# Designing a nanobody against a Rhodopseudomonas toxin

Target, a toxin from Rhodopseudomonas: MARKFRLSEQAEADLNSIWRYIASADVRAANGQIDRLTEAMDLLAEAPLAGRARPEFGAQLRSFFLRGYTIFYVVTPGGIEIARVLHERMDIDPADFS

Starting nanobody, numbered sequentially rather than by an antibody scheme: QVQLQESGGGLVQPGGSLRLSCAASGRTSGRSAMSWFRQAPGKEREFVAVASFAVGIIFYADSVQGRFTVSRDDAKNTVYLQMNSLKPEDTAVYYCAIRVRIRRFEKKRYWGQGTQVTVSA

All structures and binding effects here are computed, not measured.

## Round 1: R104→K

Is R104→K, in the binder's CDR3, predicted to help it engage the target?

Result: No, it looks inconsequential.

Arginine hydrogen-bonds to target N16, while lysine keeps the positive charge but finds no lasting partner. That bond seems dispensable. The starting sequence remains the best design so far.

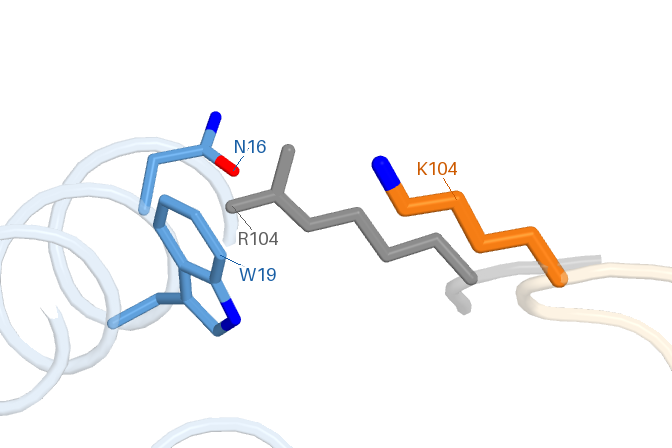
R104→K beside target N16 and W19, with the old side chain gray, the new one orange and target residues blue. In every panel, a dashed line is a polar contact in that particular model; only those that persist from model to model count as bonds in the text.

## Round 2: S52→Y

Does S52→Y make the binder hold the target more tightly or more loosely?

Result: More loosely, by prediction.

This CDR2 serine hydrogen-bonds to target E39 and rests against E39 and L43. With tyrosine, the complex cannot be modelled reliably, perhaps because the ring needs too much room. Serine stays.

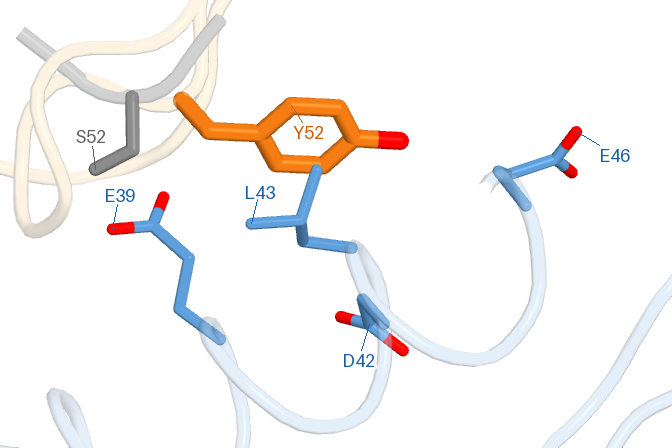
S52→Y with target E39, D42, L43 and E46.

## Round 3: S52→K + K107→I

How does S52→K + K107→I affect recognition of the target?

Result: Predicted recognition suffers.

The pair removes both the serine's bond to target E39 and a CDR3 salt bridge to target D42. The binder's placement becomes uncertain, and either substitution could be responsible. Neither is kept.

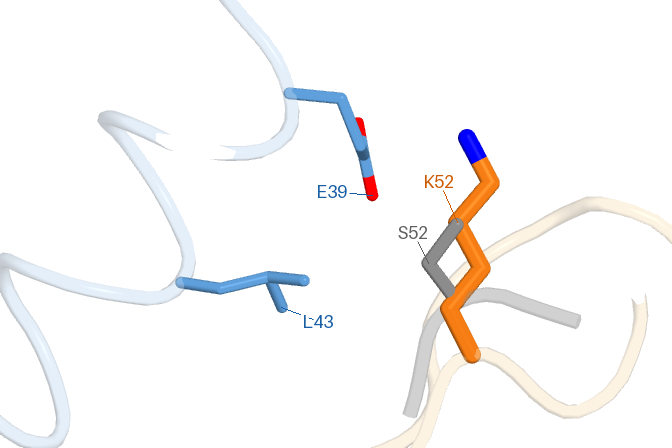
S52→K with target E39 and L43.

## Round 4: F59→L + R109→Q

Would F59→L + R109→Q bind more weakly or more strongly than the best design so far?

Result: Probably neither; the predictions are roughly equal.

In CDR2, leucine retains target A47 and A50 but loses the phenylalanine's reach to L43, L44 and F64. In CDR3, glutamine still touches target A2 but gives up the salt bridge to E46. Binder V55 newly meets target L66, which may compensate. The pair is not adopted.

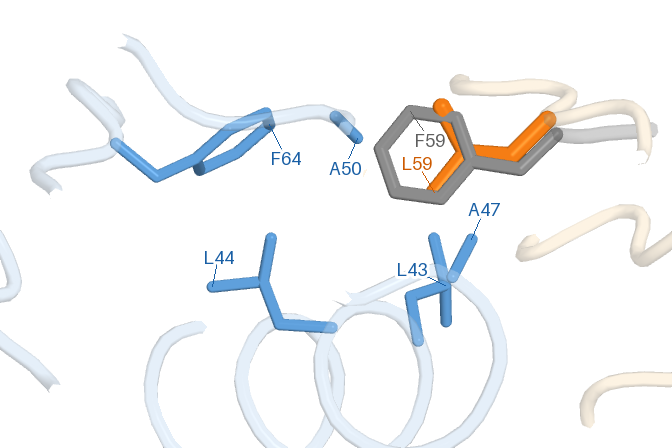
F59→L with target L43, L44, A47, A50 and F64.

## Round 5: S52→E

For binding, is S52→E an upgrade or a downgrade?

Result: A predicted downgrade.

No dependable binding geometry emerges. A carboxylate beside target E39 could be repelled, but tyrosine also does poorly here, so size may be the shared problem. Serine stays.

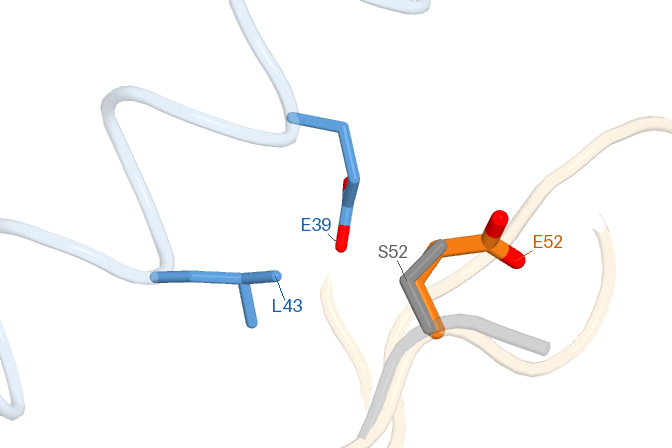
S52→E with target E39 and L43.

## Round 6: I57→Y

Is I57→Y expected to enhance affinity, reduce it or leave it unchanged?

Result: It is predicted to reduce affinity.

This CDR2 isoleucine lies against target L43 and F64. Tyrosine leaves the docking uncertain, and its bulk and hydroxyl may suit that nonpolar patch poorly. Isoleucine stays.

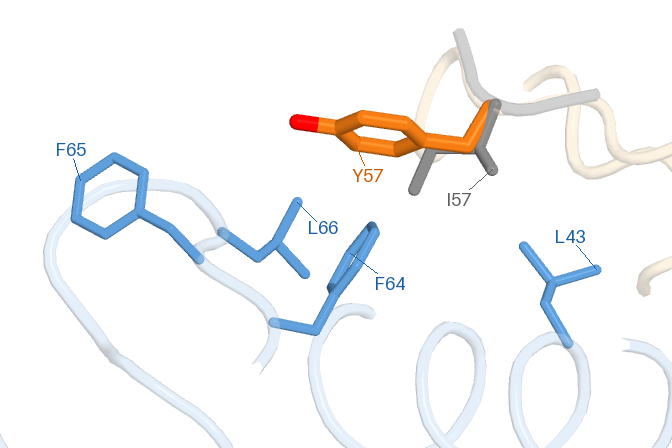
I57→Y with target L43, F64, F65 and L66.

## Round 7: R104→L

Can R104→L be regarded as beneficial for engaging the target?

Result: No, it is predicted to be detrimental.

Leucine cannot replace arginine's hydrogen bond to target N16, and the model finds no convincing arrangement. Since lysine is tolerated without that bond, positive charge may matter more. Arginine stays.

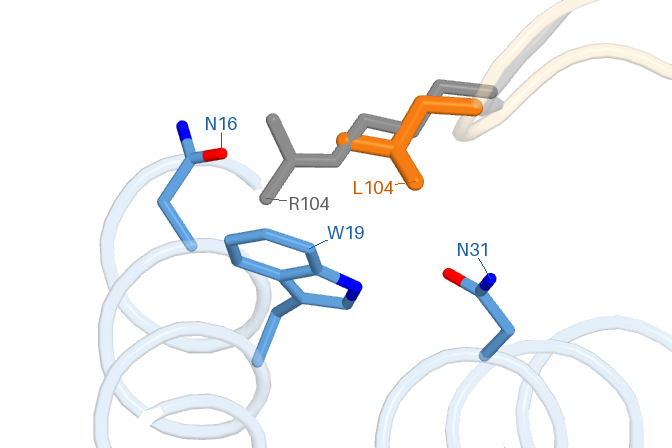
R104→L with target N16, W19 and N31.

## Round 8: A33→L + R109→K

Does A33→L + R109→K bind more tightly or more loosely than the best design so far?

Result: More tightly, in the model.

In CDR1, alanine touches target E39, whereas the longer leucine reaches D42 and L43. Lysine preserves arginine's contact with target A2 and salt bridge to E46. Elsewhere, binder F59 trades target L43 and L44 for L49, and binder F47 loses target E46.

Better filling by leucine is plausible, but neither substitution is tested alone. Both are carried forward.

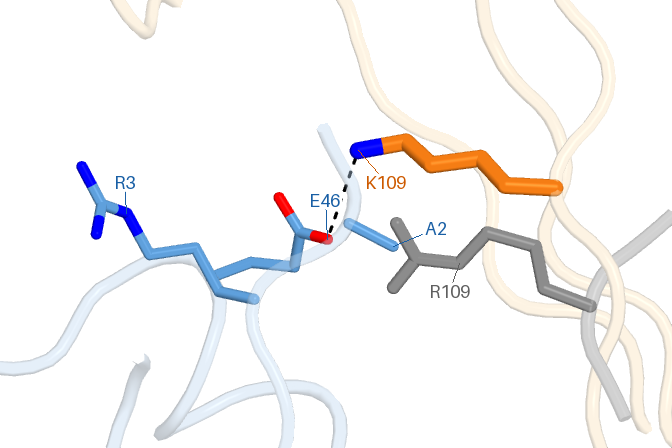
R109→K with target A2, R3 and E46.

## Round 9: A54→T

What does A54→T do to recognition?

Result: Predicted recognition is essentially the same.

This CDR2 alanine only grazes target E39. Threonine makes fuller contact, apparently without benefit, so alanine stays.

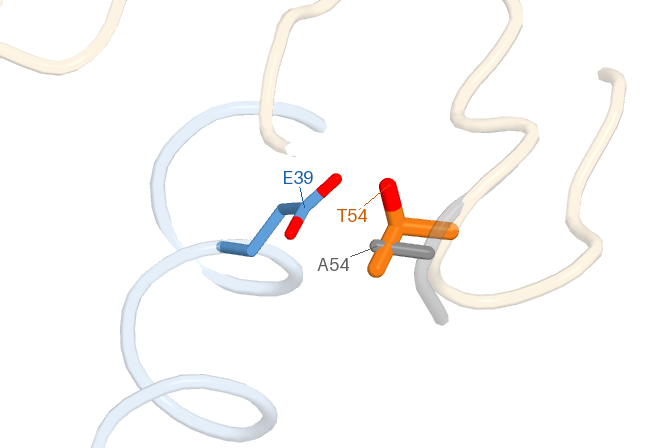
A54→T with target E39.

## Round 10: K107→R

Would K107→R weaken or strengthen binding?

Result: Strengthen it, the model suggests.

Both side chains lie against target D42 and form a salt bridge with it. Arginine adds a hydrogen bond to the backbone of target T38, and binder F105 gains contact with T38 too. The broad guanidinium group probably helps by serving several acceptors at once. R107 joins the best design so far.

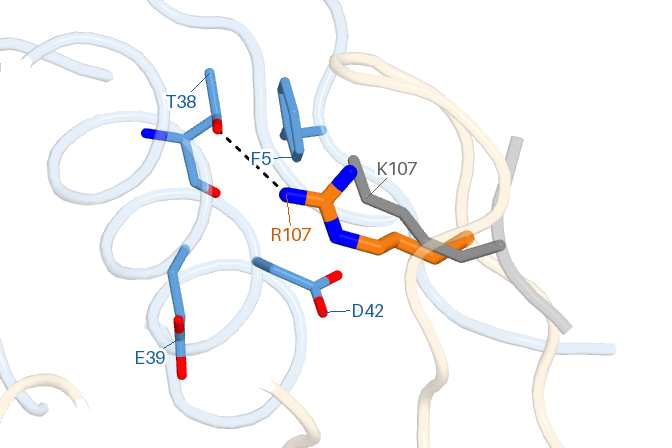
K107→R with target F5, T38, E39 and D42.

## Round 11: R101→N

Is R101→N an upgrade or a downgrade?

Result: A downgrade in predicted binding.

This CDR3 arginine forms a salt bridge with target D35, while the shorter, neutral asparagine only brushes D42. Binder F105 loses its contact with target T38, and binder R107 its bond to that backbone. A new bond from binder R99 to the backbone of target D42 apparently cannot compensate. R101 stays.

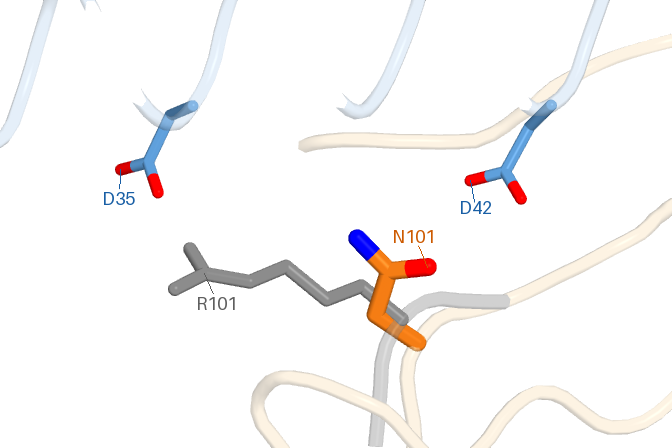
R101→N with target D35 and D42.

## Round 12: R104→E

How should we classify the effect of R104→E on affinity?

Result: Affinity-reducing, as computed.

In the best design so far, R104 touches target I34 and pairs with D35. Glutamate holds no steady contact. Binder R101 gains a salt bridge to target D42, but binder F105 loses target L7 and T38, and binder R107 loses its T38 backbone bond.

With lysine tolerated and both leucine and glutamate unfavorable, this position seems to prefer positive charge. Arginine stays.

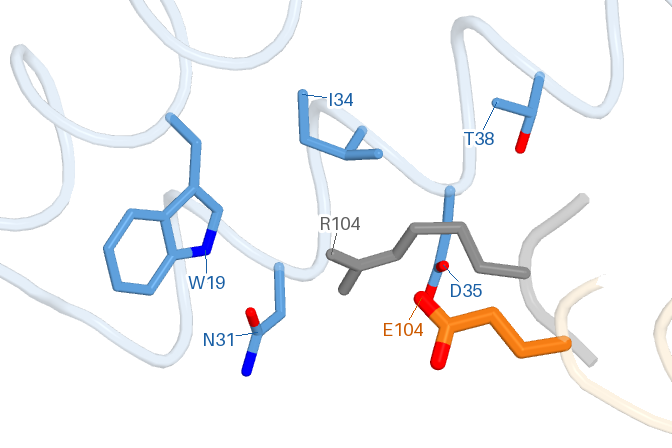
R104→E with target W19, N31, I34, D35 and T38.

## Round 13: L33→R

Does L33→R benefit engagement of the target?

Result: No, it is predicted to be strongly detrimental.

Leucine now fits against target E39, D42 and L43. Despite those acidic neighbors, arginine yields no trustworthy model of the complex. The space probably suits a compact nonpolar group better than a long charged one. Leucine stays.

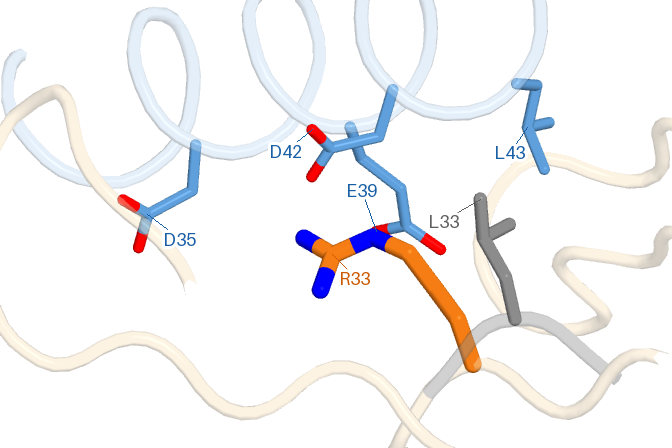
L33→R with target D35, E39, D42 and L43.

## Round 14: S35→N

With S35→N, is binding tighter or looser?

Result: Far looser, by prediction.

At this CDR1 position, serine and asparagine alike only skim target E46. Elsewhere, binder R104 loses its salt bridge to target D35, and binder R107 its bond to the T38 backbone. Asparagine may disturb CDR3 indirectly, but the local contacts do not explain so large a drop. Serine stays.

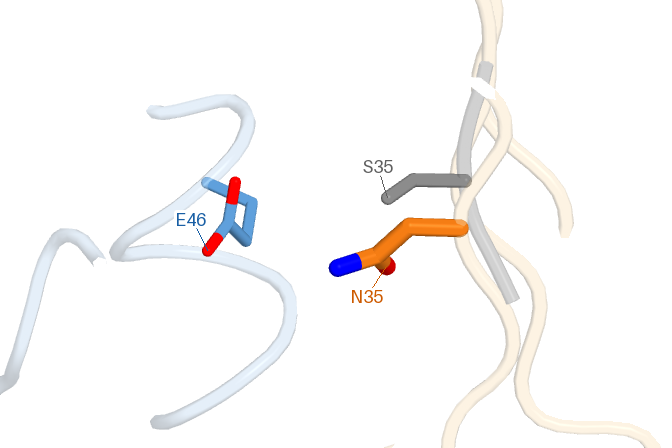
S35→N with target E46.

## Round 15: S32→G + S52→K

What effect does S32→G + S52→K have on recognition?

Result: Predicted recognition suffers badly.

Binder S32, in CDR1, lightly touches target E39, and binder S52 hydrogen-bonds to it. The variant has no reliable docked position. Glycine might loosen the loop and lysine might crowd the site, but their effects cannot be separated. Both serines stay.

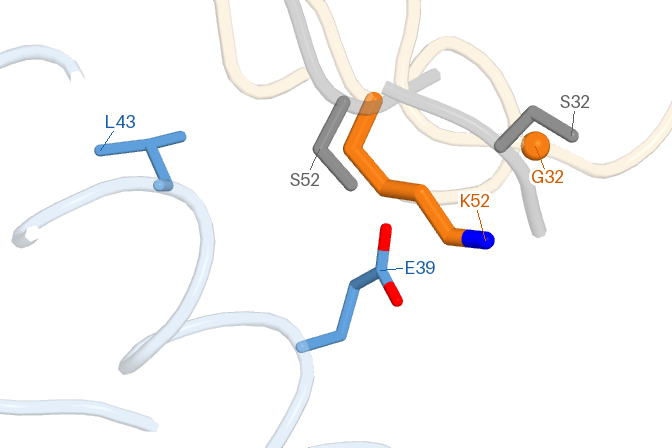
S32→G + S52→K with target E39 and L43.

## Round 16: I57→F

Would I57→F bind more weakly or more strongly than the best design so far?

Result: More weakly, the model suggests.

Phenylalanine keeps target L43 and F64 and adds A50, yet binder R107 loses its bond to the target's T38 backbone. Both aromatics tried here fare worse, which points to ring size or shape rather than tyrosine's hydroxyl alone. Isoleucine stays.

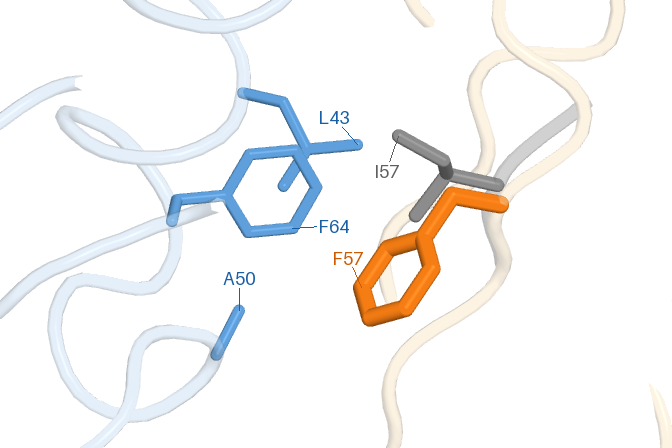
I57→F with target L43, A50 and F64.

## Round 17: R99→Y

For binding, is R99→Y an upgrade or a downgrade?

Result: A predicted upgrade.

This CDR3 arginine forms salt bridges with target D42 and E46 and bonds to the backbone of target R3. Tyrosine gives these up, instead lying against E46 and hydrogen-bonding to it.

Binder L33 gains a backbone hydrogen bond to target E39, and binder V50 meets target E46. Binder R104 shifts from target I34 and D35 back to N16, while binder V55 loses target E39. With binder R107 and K109 already pairing with D42 and E46, a neutral ring may fit better than another charge. Y99 is carried forward.

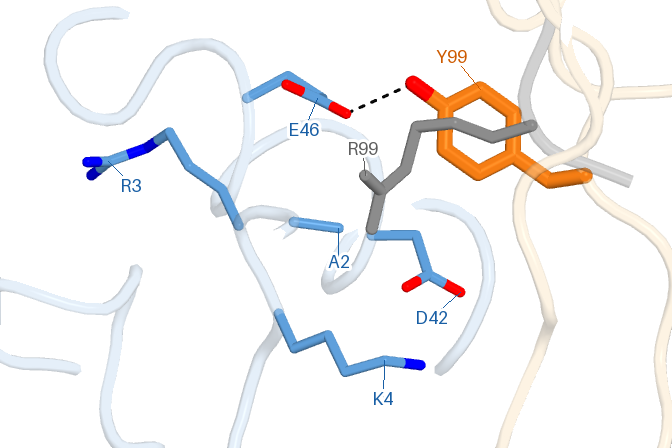
R99→Y with target A2, R3, K4, D42 and E46.

## Round 18: R31→K

Is R31→K affinity-enhancing, affinity-reducing or affinity-neutral?

Result: Affinity-neutral, as computed.

Either side chain at this CDR1 position makes only glancing contact with target E39. Binder R107 loses some contact with target T38, at no evident cost. Arginine stays.

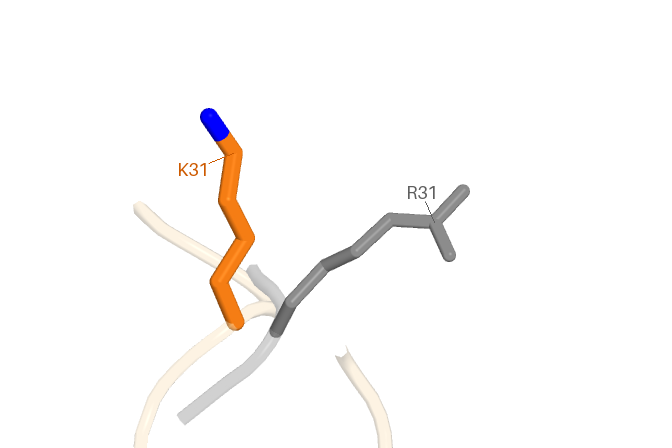
R31→K, with no target residue near enough to be drawn.

## What the predictions favor

The best design overall carries A33→L + R99→Y + K107→R + R109→K. Its interface is modelled with confidence, and its predicted binding is far better than the start's.

Final sequence: QVQLQESGGGLVQPGGSLRLSCAASGRTSGRSLMSWFRQAPGKEREFVAVASFAVGIIFYADSVQGRFTVSRDDAKNTVYLQMNSLKPEDTAVYYCAIYVRIRRFERKKYWGQGTQVTVSA

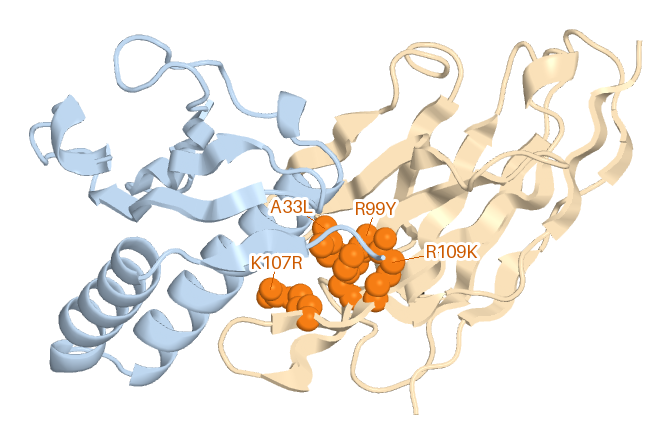
The final complex, with the target pale blue, the binder pale orange and the changed side chains as orange spheres.

The predictions favor positive charges along the target's acidic helix: binder R101 at D35, R107 at D42 and K109 at E46. Arginine at 107 also reaches the target's T38 backbone. Binder position 104 appears to want arginine or lysine, while 99 does better with tyrosine bonded to target E46.

Nonpolar contacts complete the interface. Binder L33, V50 and I57 cover target L43, with I57 also meeting F64. Binder F59 lies against target A47, L49 and A50, and framework residues F37 and F47 against E46. Binder F105, never varied, contacts target L7, E12, L15 and I34.

The predictions favor keeping the small serines at binder positions 35 and 52, the latter bonded to target E39. They argue against aromatic rings at 57, removing the positive charge at 101 or 104, and arginine at 33, however inviting the nearby acids look.